Client: The target is a putative acyl-CoA thioester hydrolase, or possibly one domain of it: MPGKQHEVNFRFLAQPTDVNFGGKVHGGMVMKWIDQAGYACAVAWSGAYCVTASVSGIQFVKPILIGDMVTVRARLIHTGRSSMHMAVDVLARDLRSDEHRLATSCVMVFVALDAPEGKPTPVPTWQPRDDHERLLQEQAMKLMNLSKEMEQLVDAHVAEGV

The starting minibinder is: MEEKFRIRLLFLDEDGDISEEELEADEEVKEELEKLIEENEDVDDLEELKEIIAKFLKEKFPDKDANVIKHGDALFVRFGNFILLIERVR

Structure prediction before any mutation:
Amino acid sequence: MPGKQHEVNFRFLAQPTDVNFGGKVHGGMVMKWIDQAGYACAVAWSGAYCVTASVSGIQFVKPILIGDMVTVRARLIHTGRSSMHMAVDVLARDLRSDEHRLATSCVMVFVALDAPEGKPTPVPTWQPRDDHERLLQEQAMKLMNLSKEMEQLVDAHVAEGV
Amino acid sequence: MEEKFRIRLLFLDEDGDISEEELEADEEVKEELEKLIEENEDVDDLEELKEIIAKFLKEKFPDKDANVIKHGDALFVRFGNFILLIERVR
């Protein structure tokens, strides 16, 4: 139901097919998991066709190993008119341990469309339910402003030519 | 293993608000979707599979809040409080 589900969690074991030659999950696979979890959350919230608008602040902090229990958590932390900002975290746990490691984190922005290749369409407004979620929303808005500044720097660099 | 697709089920009710009646209805949709996907294992094109699933949902569950979306190399089938993620692995 639109406007009801603001968080999704993927849980699975890292498989031999997910890893590079050293038994570590390669970054491309982790980015695919992040995109899928964020996209699922955006579709759950909006009920609409969505596109990825940006990925910001991606940090590969710790490796994910074959046989780890992986949790990919996407949480809605801010809504614009047609946009949804998701905090996406990848947690890993060795099955022989009770400790979860934060392996990767980022913020993603998705935009809901009224049809494939259509126009942006409104999404239900997300409101933080407690002080923790208010902080996450504040952080999302700060990241959005920083991302706009970074886009301007990147555009200027590309325009000058290399 | 001969499957071309990897299927993952996401449960979306993090607050536990779903009733047993809603869960049972969602489970029925899930079972029918899994059967439909198995019956169409020969379909290689995700867009074609998407259209098969979309038609099925409209015909079998016309009153269900459901849709199917292709994104990347996967289909996202939302129905009630679940998303069924169907990913091509071959």

Consultant: Every structure and binding outcome here is predicted from models of the complex, not measured.

Client: The first step is L12M. This binder loop leucine rests against target Q5 and A44. What happens?

Consultant: Predicted affinity decreases sharply, and the binder has no reliable placement. The site may suit a compact, branched side chain better than a longer, flexible one.

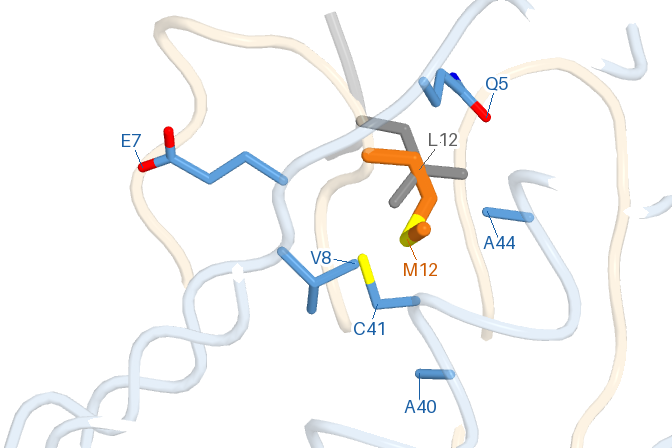
L12M near target Q5 and A44, with the old side chain gray, the new one orange and target residues blue. Dashes in these pictures mark polar contacts in a single prediction; the text counts only contacts that most of the models share.

Client: What about N81D, in a binder loop that grazes target Q5?

Consultant: It ranks lower, and the model cannot settle on a pose. So faint a contact explains little, though the added charge may be unwelcome.

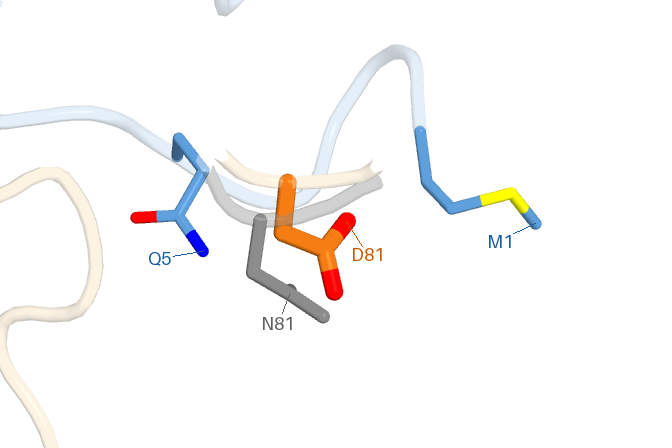
N81D beside target M1 and Q5.

Client: Binder E87, on the fourth strand, leans on target K32 and forms a salt bridge with it. How does E87K fare?

Consultant: It is a far poorer predicted binder, with no dependable pose. Lysine facing lysine probably turns attraction into repulsion.

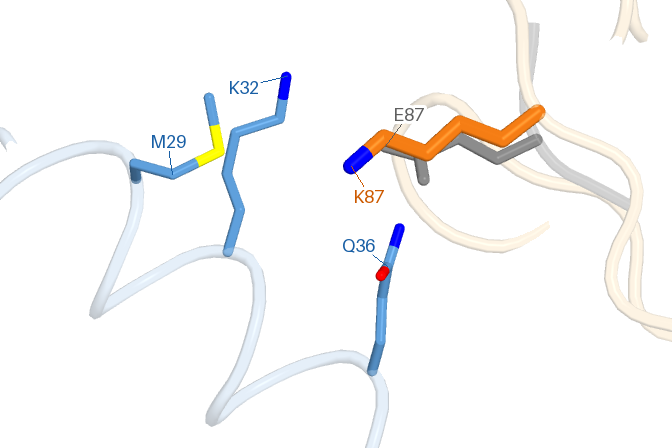
E87K with target M29, K32 and Q36.

Client: And E14R? This binder loop glutamate lies against target E7 and hydrogen-bonds to target N9.

Consultant: The calculation disfavors it. Arginine only brushes target K4 instead of pairing with E7. Binder F11 gains a backbone hydrogen bond to target N9, but binder D13 ends up near the like-charged target E7, which may add to the cost of the lost contacts.

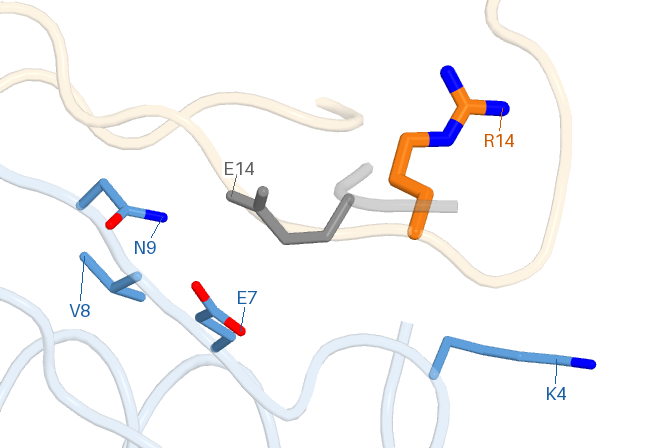
E14R with target K4, E7 and N9.

Client: Next is E32D/I69F. Binder E32, in the first helix, has no lasting target contact, while I69, on the second strand, sits against target Y39, V43 and Y49.

Consultant: The pair is predicted to boost binding greatly and becomes the template. F69 keeps those neighbors and adds target A48, while D32 stays off the interface. Binder R8 now reaches target F10, and the backbone of binder F11 bonds to target N9. An aromatic ring plausibly fills the tyrosine-lined patch better, but neither mutation is tested alone.

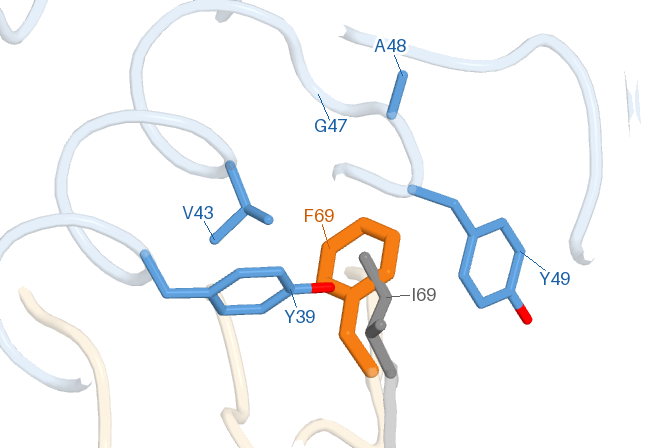
I69F among target Y39, V43, A48 and Y49.

Client: What does F11I do, given that this first-strand binder residue meets target N9 through a backbone hydrogen bond?

Consultant: Predicted affinity increases, so the template now includes I11. That bond persists, and binder D13 adds a backbone bond to target E7, although binder I83 leaves target A44. Isoleucine favors strand geometry, so it may help by steadying the pairing between the two backbones.

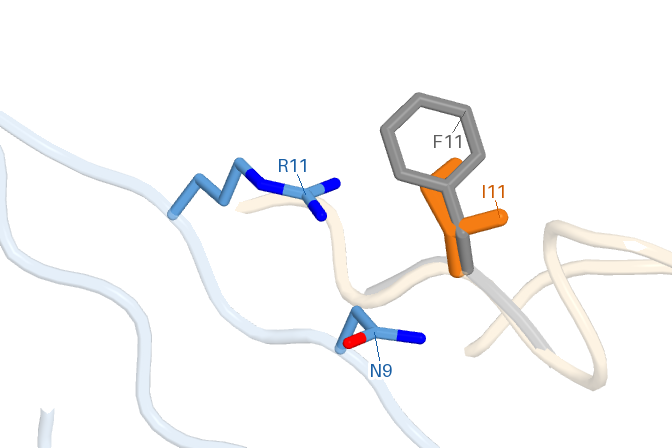
F11I beside target N9 and R11.

Client: Binder H71, on the second strand, hydrogen-bonds to target D35 and rests on target Y39. What about H71G?

Consultant: It ranks far lower, without a convincing pose. Glycine offers neither the polar group nor the ring, and may also loosen the strand.

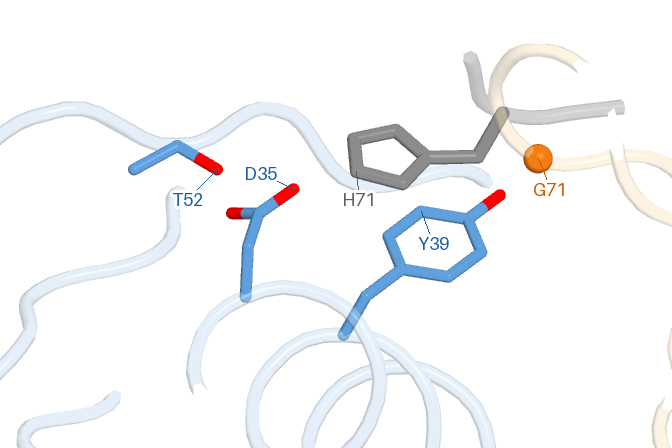
H71G with target D35, Y39 and T52.

Client: And H71I/R78V? Besides that histidine, it replaces a third-strand binder arginine that hydrogen-bonds to the backbone of target M1, V43 and A44 and lies against target A44 and G47.

Consultant: This is also strongly disfavored by the calculation, and the placement is uncertain. Neither new side chain can hydrogen-bond. That fits a need for a polar ring at 71, but the two mutations' effects cannot be separated.

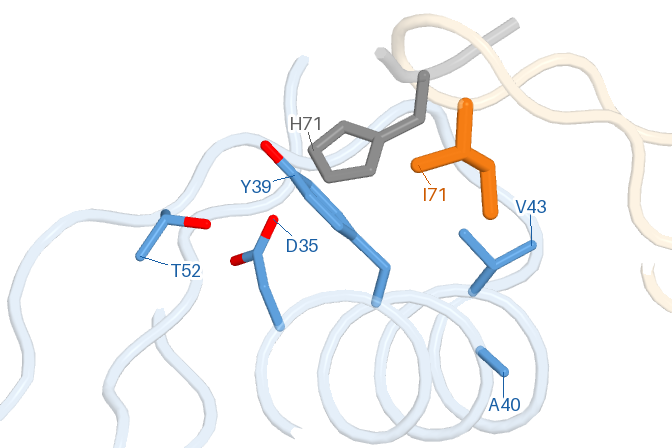
H71I with target D35, Y39 and V43.

Client: D65V changes a binder loop aspartate that touches target M1 and hydrogen-bonds to its backbone. What is the result?

Consultant: Predicted affinity falls steeply. Valine makes no stable target contact, and the backbone of binder G80 loses its bond to target Q5. Aspartate may help hold the target's N-terminus or shape its own loop.

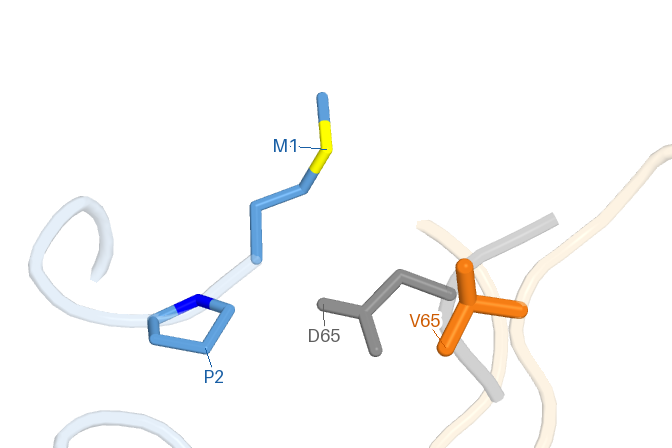
D65V near target M1 and P2.

Client: Binder F76, on the third strand, covers target Q36, Y39 and A40. How about F76L?

Consultant: It is predicted to diminish binding severely, and no trustworthy pose emerges. Leucine is still hydrophobic, so this stretch of target helix probably needs the ring's broad, flat surface.

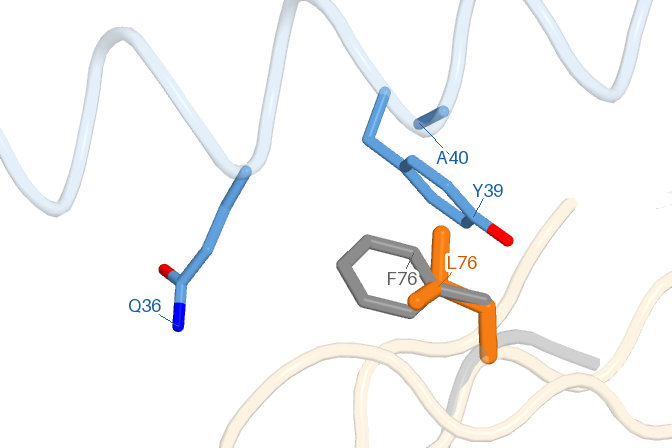
F76L with target Q36, Y39 and A40.

Client: What about L85K, where the binder's fourth strand meets target F10 and Q36?

Consultant: The design ranks much lower. Lysine still touches target F10 and even hydrogen-bonds to target Q36, while binder D65 loses target M1. The new bond probably cannot repay the cost of placing a charge in a hydrophobic spot.

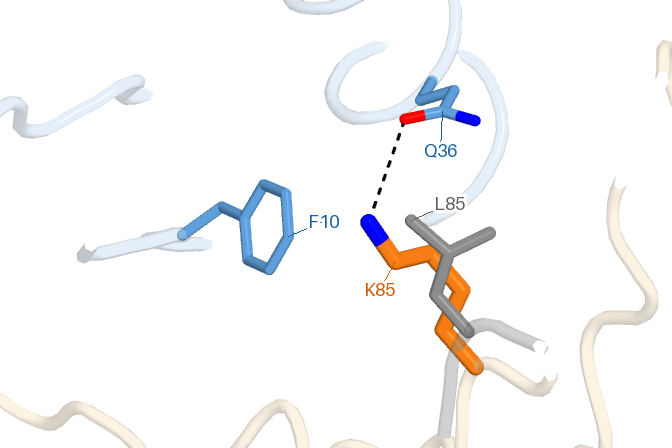
L85K beside target F10 and Q36.

Client: In the current template, binder E87 pairs with target K32 and hydrogen-bonds to target Q36. What does E87S do?

Consultant: It gives a much poorer predicted binder. Serine holds neither partner, and binder L12 slips off target A44. With both lysine and serine disfavored, the likely need is for the acidic group itself, beyond simply avoiding repulsion.

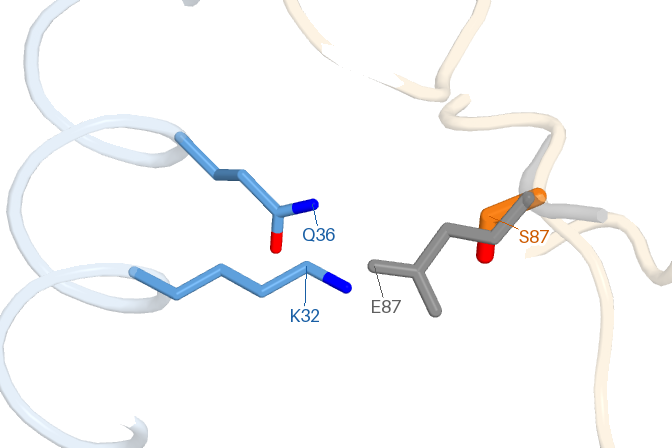
E87S with target K32 and Q36.

Client: And K70Y? This second-strand binder lysine only skims target Y39 and Y49.

Consultant: Predicted affinity decreases greatly. Tyrosine merely grazes target Y39. Elsewhere, binder F69 loses target A48, while binder R78 and N81 gain bonds to target Q5. These shifts do not clearly explain so large a drop.

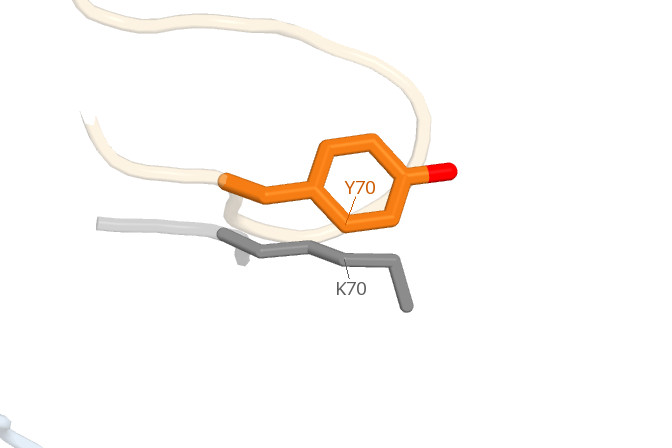
K70Y, with no target residue close enough to be drawn.

Client: Now L10I/R78F. Binder L10, on the first strand, contacts target V8 and F10, and binder R78 has its hydrogen bonds to the target backbone.

Consultant: The calculation ranks this pair lower. I10 keeps target F10 but loses V8, and binder I11 loses its backbone bond to target N9. F78 settles against target A40, V43 and A44 without arginine's hydrogen bonds. Either mutation could be responsible.

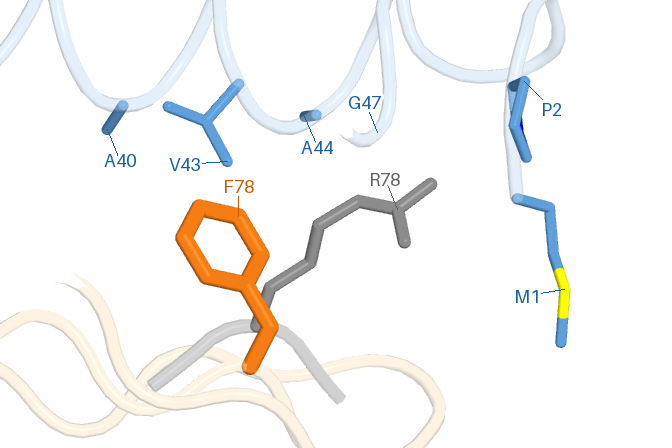
R78F near target M1, A40, V43 and A44.

Client: What about L10M, replacing that same leucine against target V8 and F10?

Consultant: It is a better predicted binder and becomes the template. Methionine keeps both contacts and extends to target Q36 and A40. Binder E14 gains a hydrogen bond to target H6, and the backbone of binder D13 switches from target E7 to N9. The longer, flexible side chain seems to fill the space between the target's strand and helix.

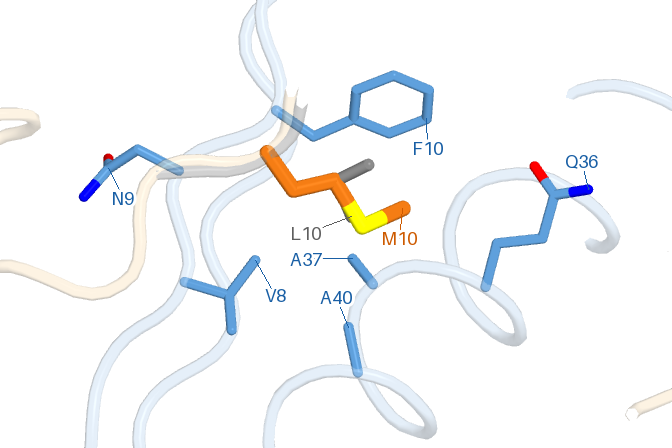
L10M among target V8, F10, Q36 and A40.

Client: Which design is best overall?

Consultant: The one carrying L10M/F11I/E32D/I69F, which ranks far above the start and has a confidently modeled interface: MEEKFRIRLMILDEDGDISEEELEADEEVKEDLEKLIEENEDVDDLEELKEIIAKFLKEKFPDKDANVFKHGDALFVRFGNFILLIERVR

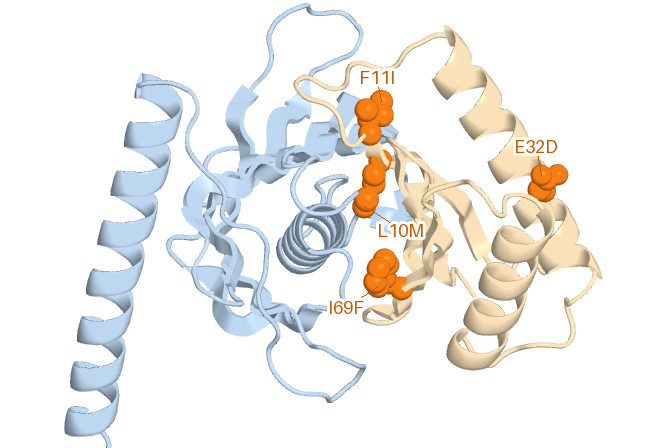
The final complex, with the target pale blue, the binder pale orange and side chains that differ from the start as orange spheres.

Client: So what does this target want from a binder?

Consultant: The predictions favor a sheet with a hydrophobic center laid over the target's helix and neighboring strand. On the binder, that means methionine at 10 reaching from target V8 and F10 to A40, leucine at 12 by target A44, phenylalanine at 76 over target Q36, Y39 and A40, and leucine at 85 against target F10. Phenylalanine at 69 appears to suit target Y39 and Y49, though it arrives with a second mutation. Isoleucine at 11 is favored where the backbone pairs with target N9.

Around that center, they favor specific polar partners: binder E87 for target K32 and Q36, binder H71 for target D35, and binder D65 for target M1. Binder E14, K70 and N81 each rank above the one alternative tried, and the case for R78 rests only on paired mutations. The changes to avoid, by these predictions, are shrinking the ring at 76, lengthening 12, putting a charge at 85, and removing the polar groups at 65, 71 or 87.